The target was a DUF2642 domain-containing protein from Anaerobacillus.

Target sequence: MNPLKKLKENSTSVSLELKIPYRGLTSVYGTILDIDEEKHSLLFYTVDFHVVEHFNLKDIDHITAGNQILSFIFVKD

Starting binder sequence: NSPPNAGSSGNEKLFILMIVFPPEMEPVVRPLLREFKEKIEGKSKEEFIREEEKFYRRIEREIREHKKKRQ

Here is the predicted structure of the unmutated complex.
């Protein structure tokens, strides 16, 4: 969770690479506004559409920020 | 969009895998990441931890070997 919080705190512009297209795009550019750790979701400002949207981490394949990739792995405890 | 399932019936733990690499290494890193994610699908936490360690060592080795070729 720490790397994701760092992107939010720094208002880093990132690309969300989605498993399911959002408004016809599989890659959505913007910034993370908030993180819901319990629901595993992001409140995200989409630069492409100028709207705020919720994305579930399970629907995100990975996030690209420069030469950094974040991927989300859910394992049974 | 289908309504999301409220999650699994068991507890799931989220791990965030972070990879930093020289930009020219992206074509090497992406296939390795995909292979790793497929390999750990459905695996236990213990198996994930062991495979994650092997994955990071593989990435570090590939980056190191690339740097040696540039020298």
């Amino acid at each position: 969770m720490n790397p994701l919080k760092k992107l939010k705190e720094n208002s880093t512009s990132v690309s969300l690479e989605l498993k399911i297209p959002y408004r016809g795009l599989t890659s959505v550019y913007g910034t993370i506004l908030d993180i819901d750790e319990e629901k595993h979701s992001l409140l995200f400002y989409t630069v492409d559409f100028h709207v705020v949207e919720h994305f579930n981490l399970k629907d995100i394949d990975h996030i690209t920020a420069g030469n950094q990739i974040l991927s989300f792995i859910f394992v049974k405890d | 969009n289908s309504p999301p399932n409220a999650g699994s019936s068991g507890n799931e733990k989220l791990f965030i895998l972070m990879i930093v690499f020289p930009p020219e290494m992206e074509p090497v890193v992406r296939p390795l990441l995909r292979e790793f994610k497929e390999k750990i699908e459905g695996k236990s936490k213990e198996e994930f931890i062991r495979e994650e360690e092997k994955f990071y060592r593989r990435i570090e080795r590939e980056i190191r070997e690339h740097k040696k070729k540039r020298q």

All structures and outcomes here were predicted rather than measured, and real binding may differ.

The first variant changed Met18 to Arg in the binder's strand, and it ranked better than the starting design. Methionine had rested against the target's Pro3, Gln68 and Leu70. Arginine still lay against Pro3 and Leu70 but formed a hydrogen bond with Gln68, while binder Pro23 gained contact with target Asn67. A long aliphatic stem with a polar tip probably suited this partly nonpolar, partly polar patch. This variant became the working design.

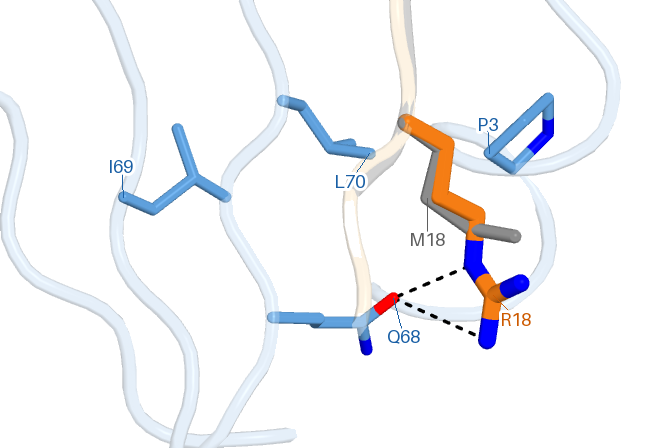
Met18 to Arg beside target Pro3, Gln68, Ile69 and Leu70, with the old side chain gray, the new one orange and target residues blue. Only one of the repeated predictions is pictured each time, with dashes for its possible hydrogen bonds; the description keeps to bonds found in a majority of the models.

Changing Asn11 to Gln and Phe21 to Leu, in the loops at either end of the binder's strand, left the ranking about the same. Gln11 lost the backbone hydrogen bond to target Asp77. Leu21 kept the backbone bond to target Asn67 and the packing against Gln68 and Ile69, though it no longer packed against Asn67. Binder Arg30 also let go of target His62, Thr64 and Ile69. These losses had little apparent net cost, and the working design stayed as it was.

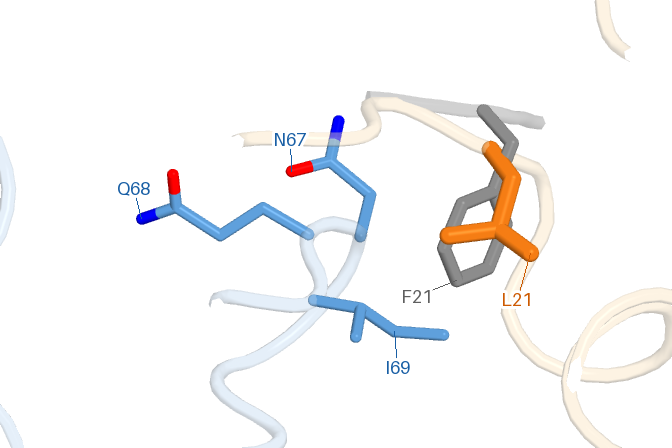
Phe21 to Leu, with target Asn67, Gln68 and Ile69.

A variant with Asn11 to Asp and Arg18 to Ile ranked worse and was set aside. Asp11 preserved the backbone bond to target Asp77. Ile18 touched target Pro3 and Gln68 but lost Leu70, and its side chain could not hydrogen-bond to Gln68. Binder Val20 picked up some packing against that glutamine. The shorter, branched residue at position 18 was a plausible cause, although its effect was not separated from the new charge at position 11.

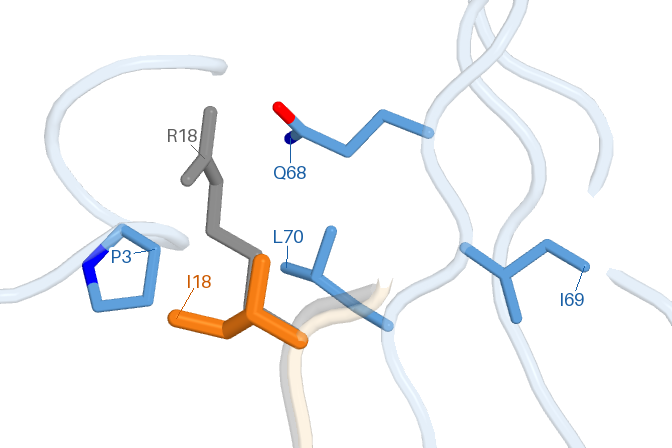
Arg18 to Ile among target Pro3, Gln68, Ile69 and Leu70.

Lys13 to Arg, in the binder's strand, made no appreciable difference to predicted affinity and was not kept. Both residues bonded to target Val75 through the backbone, an interaction that exchanging one long, positive side chain for another would not be expected to disturb.

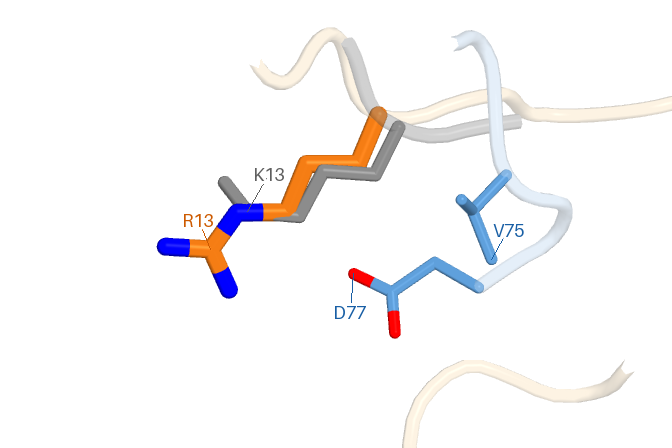
Lys13 to Arg, near target Val75 and Asp77.

Together, Ile16 to Pro and Leu17 to Met were expected to reduce affinity. In the middle of the binder's strand, Ile16 had fitted against target Met1, Leu70 and Phe72, whereas proline only grazed the surface. Met17 behaved like leucine, keeping the backbone bond to target Ser71 and the contact with Ile73. Proline was the likelier problem, since it gave up nonpolar packing and its ring generally fits poorly within a strand. Neither change was carried forward.

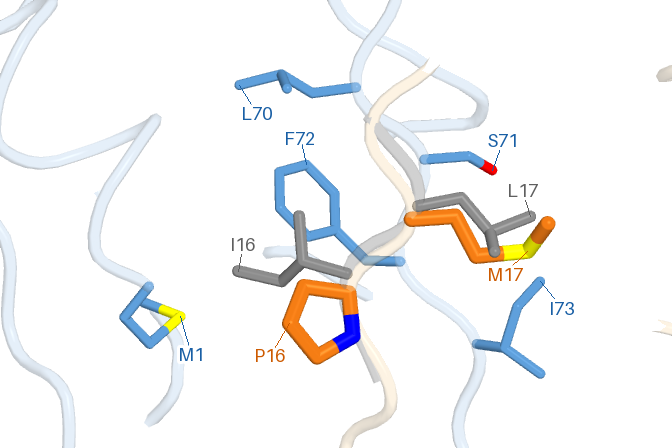
Ile16 to Pro and Leu17 to Met, with target Met1, Leu70, Ser71, Phe72 and Ile73.

The next variant combined Asn11 to Tyr with Leu14 to His and ranked far worse, so it was dropped. Tyr11 lost the backbone bond to target Asp77 and found no lasting partner. In the strand, Leu14 had nestled among target His40, Phe72 and Phe74. Histidine kept His40 and Phe74, hydrogen-bonded to His40 and reached target Met1 and Leu57, but lost Phe72. A polar ring may have suited this aromatic patch less well than leucine, though the loop change could also have contributed.

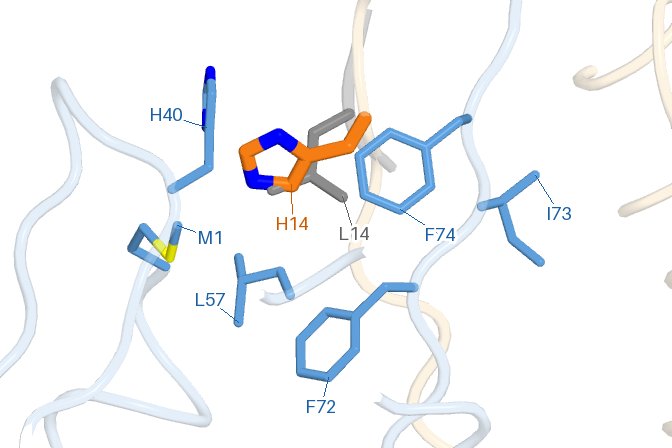
Leu14 to His, with target Met1, His40, Leu57, Phe72 and Phe74.

Predicted affinity fell with Phe48 to Ile, in the binder's second helix. The phenyl ring had spanned target Ile73 and Val75, while isoleucine reached only Val75. Farther away, binder Arg30 lost its contacts with target His62, Thr64 and Ile69. The larger side chain seemed to cover this nonpolar face of the target strand more fully, and the working design retained Phe48.

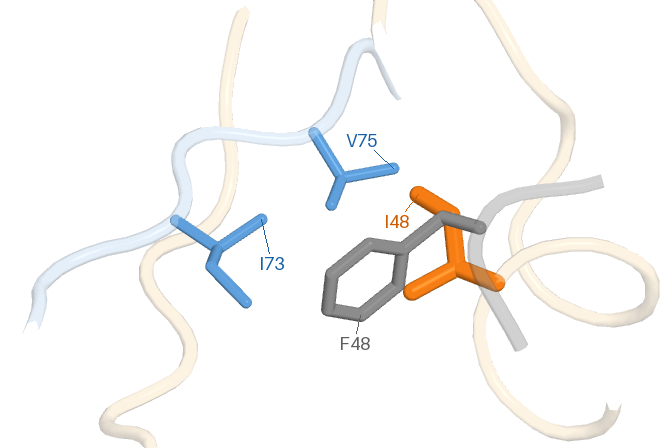
Phe48 to Ile, opposite target Ile73 and Val75.

Pairing Lys13 to Arg with Lys37 to Ser gave a far worse ranking, and the pair was discarded. Arg13 again kept the backbone bond to target Val75. From the binder's first helix, Lys37 had formed a salt bridge with target Asp61, hydrogen-bonded to that residue's backbone and to Ser71, and leaned on Ile73. The short, uncharged serine retained only glancing contact with Ser71 and Ile73, and binder Arg30 lost target Thr64 and Ile69. Since Lys13 to Arg had been neutral alone, removing Lys37 most likely caused the drop.

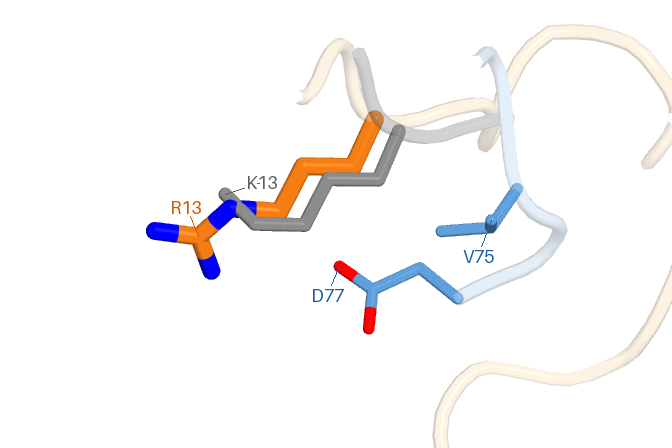
Lys13 to Arg in this variant, alongside target Val75 and Asp77.

Asn11 to Tyr with Leu33 to Thr ranked worse than the working design and was not adopted. Tyr11 merely brushed the target's end, without the backbone bond to Asp77. In the first helix, Leu33 had rested on target Ser71, which the smaller threonine scarcely reached. Binder Lys37 also exchanged its hydrogen bond to that serine for simple packing. Either the looser loop or the altered fit around Ser71 could have been responsible.

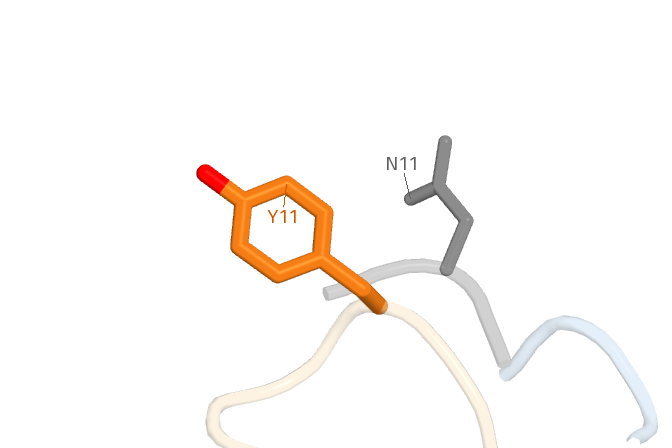
Asn11 to Tyr, with no target residue near enough to be drawn.

A large reduction in affinity was expected from Asn1 to Thr combined with Leu17 to Tyr, and neither was kept. Asn1, at the binder's tip, had made no stable contact, while Leu17 had bonded to the backbone of target Ser71 and packed against Ile73. The variant could not be placed reliably on the target, so there were no new contacts to interpret. Crowding by the bulky tyrosine was one possibility.

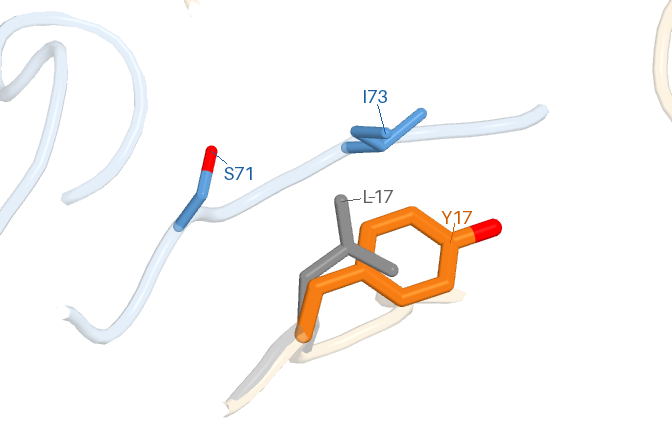
Leu17 to Tyr, with target Ser71 and Ile73.

With Ser8 to Gln, the ranking held roughly level. Neither residue, in the binder's opening loop, made a persistent contact with the target, which was consistent with the lack of effect. The working design kept serine.

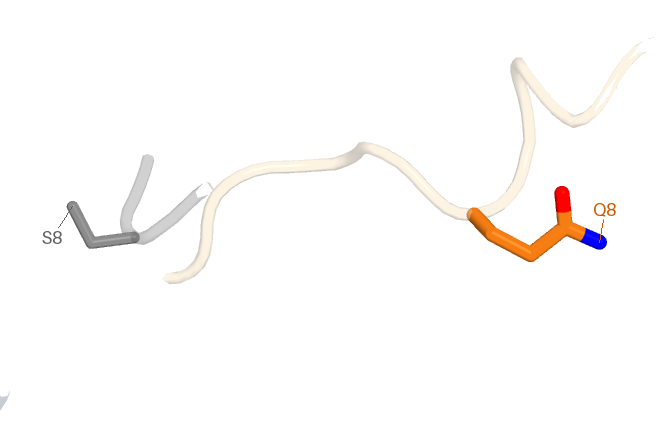
Ser8 to Gln, with the old binder laid onto the new pose and no target residue close enough to show.

The variant carrying Phe15 to Leu and Lys43 to Leu ranked far worse and went no further. Leu15 maintained the strand's backbone bond to target Ile73 but lost the packing against Val75. Lys43, in a binder loop, had only skimmed target Val75 and Lys76, and its replacement had no consistent contact. Binder Arg30 also lost target Thr64 and Ile69. These modest differences did not clearly explain so large a fall, and neither change could be singled out.

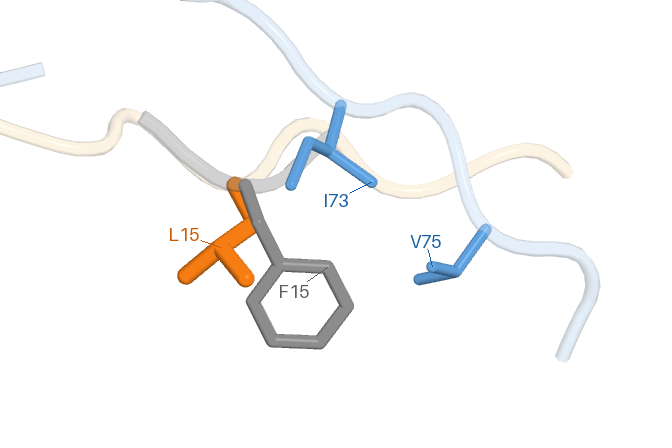
Phe15 to Leu, next to target Ile73 and Val75.

Phe21 to Met and Pro23 to Gln were together expected to enhance affinity. Just beyond the binder's strand, Met21 preserved the backbone bond to target Asn67 and the packing against Asn67, Gln68 and Ile69. Early in the first helix, Gln23 met target Gly66, where proline had met Asn67. Along that helix, Val29 gained contact with target Ile69 and Leu33 with target His62, while Arg30 lost target His62, Thr64 and Ile69. The more flexible residues may have let the helix settle differently, but their contributions were not separated. Both entered the working design.

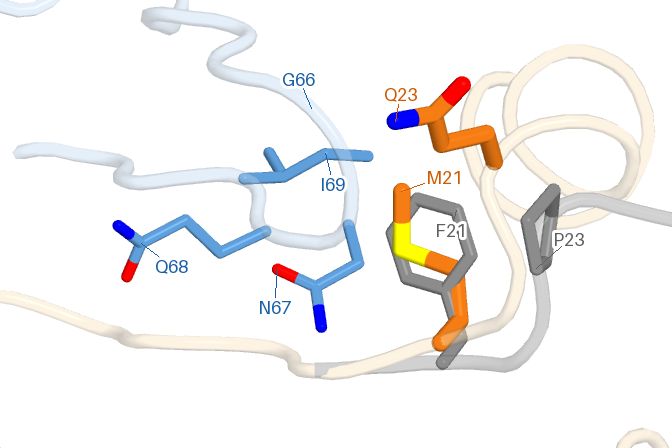
Phe21 to Met and Pro23 to Gln, with target Gly66, Asn67, Gln68 and Ile69.

Glu35 to Arg ranked about level with the new working design and was not retained. This position in the first helix had no regular target partner with either charge. Binder Met21 lost its packing against target Gln68, as did binder Val29 against target Ile69, with no evident penalty.

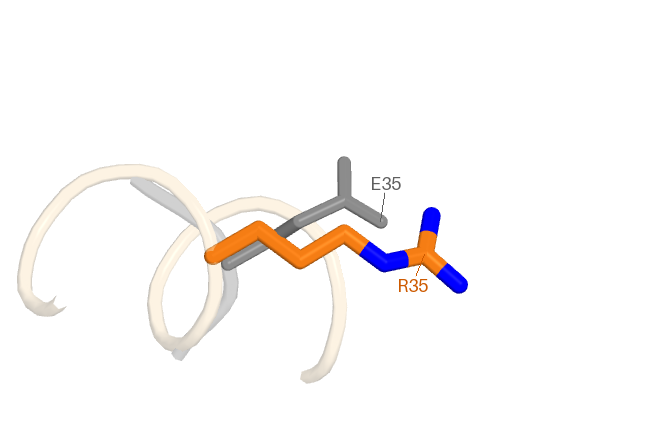
Glu35 to Arg, with no target residue within drawing range.

When Val20 to Asn was combined with Met21 to Pro, predicted affinity dropped sharply. Val20, at the end of the strand, had hardly engaged the target, whereas asparagine packed against target Asn67 and bonded to the backbone of Gln68. Pro21, however, lost the backbone bond to target Asn67 and nearly all of methionine's packing. Binder Gln23 and Val29 also lost contacts, although Arg18 and Arg30 gained some. Proline has no backbone amide hydrogen to donate and may have unfastened this end of the strand pairing, but it was not tested alone. The working design was unchanged.

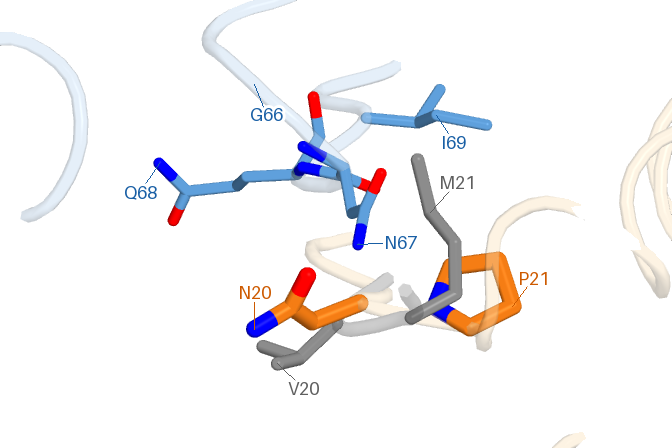
Val20 to Asn and Met21 to Pro, beside target Gly66, Asn67, Gln68 and Ile69.

Phe15 to Met with Gln23 to Ser left expected affinity essentially unchanged, and neither was carried forward. Like phenylalanine, Met15 bonded to the backbone of target Ile73 and lay against Val75. Ser23 lost target Gly66 and only brushed Asn67. Elsewhere, binder Phe36 reached target Ile73, and binder Lys43 and Lys45 formed backbone bonds with target Lys76, while a salt bridge between binder Lys13 and target Asp77 disappeared. The gains and losses may have balanced.

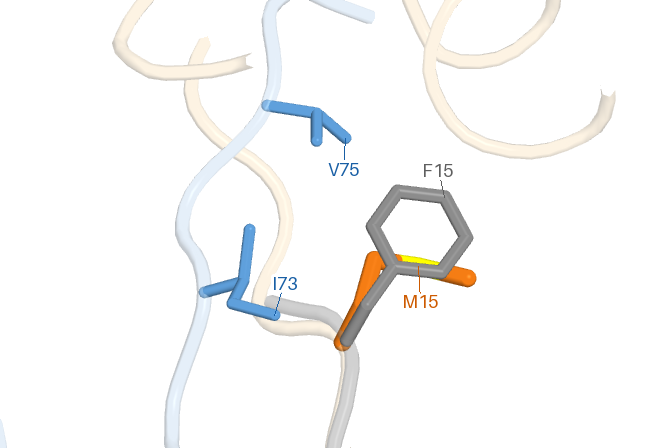
Phe15 to Met, with target Ile73 and Val75.

A variant with Phe15 to Ala and Glu26 to Val ranked better and became the working design. Ala15 kept the backbone bond to target Ile73 but gave up Val75. In the first helix, Glu26 had lain against target Ile69, and valine sat against Thr64 instead. Binder Arg30 regained hydrogen bonds to target His62 and Thr64, and binder Phe36 met target Ile73. The binder's Lys13 lost its salt bridge to target Asp77, and its Val29 and Lys37 stopped packing against target Ile69 and Ile73, respectively. Alanine may have made room for Phe36, and valine may have suited the threonine's methyl group, but neither change was isolated.

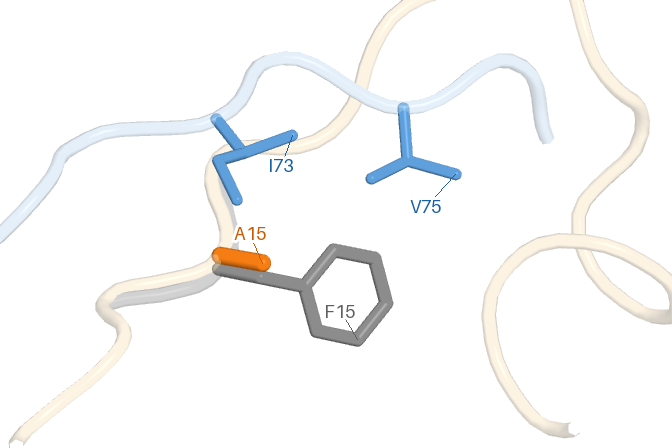
Phe15 to Ala, near target Ile73 and Val75.

That variant was the best overall, ranking far better than the starting design, with a confidently predicted interface. It carried Phe15 to Ala, Met18 to Arg, Phe21 to Met, Pro23 to Gln and Glu26 to Val.

Final binder sequence: NSPPNAGSSGNEKLAILRIVMPQEMVPVVRPLLREFKEKIEGKSKEEFIREEEKFYRRIEREIREHKKKRQ

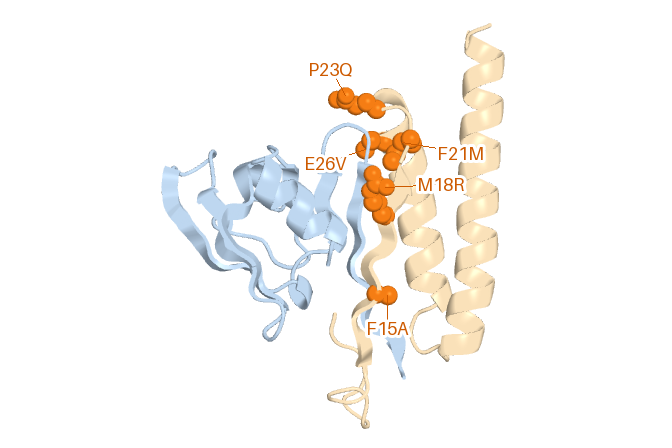
The whole final complex, with the target pale blue, the binder pale orange and side chains that differ from the start as orange spheres.

The predictions favored a binder that paired its backbone with the target's from Asn67 to Asp77, through binder positions 11, 13, 15, 17, 19 and 21. Along that stretch, they favored nonpolar side chains: Leu14 against target His40, Phe72 and Phe74, Ile16 against Phe72, Leu17 against Ile73, and Ile19 and Met21 against Ile69. The clearest single gain came from arginine at binder position 18, long enough to lie across target Pro3 and Leu70 while hydrogen-bonding to Gln68. Binder Glu12 added a salt bridge to target Lys58 but was never varied. Position 15 did not need a large side chain, at least alongside Val26.

From the binder's helices, the predictions favored a long, positive residue at 37 facing target Asp61 and a large aromatic one at 48 over target Ile73 and Val75. Binder Gln23, Val26, Leu33, Phe36 and Ile40 supplied further packing. Arg30 reached target Glu17, His62 and Thr64 in the final design, though its contacts came and went without tracking the ranking. The single changes at binder positions 8, 13 and 35 mattered little.

The predictions argued against shortening binder Lys37 or Phe48. Proline at 16 or 21, histidine at 14, tyrosine at 11 or 17, isoleucine at 18, threonine at 33 and leucines at 15 and 43 also appeared in poorer variants, though these warnings rested on paired changes.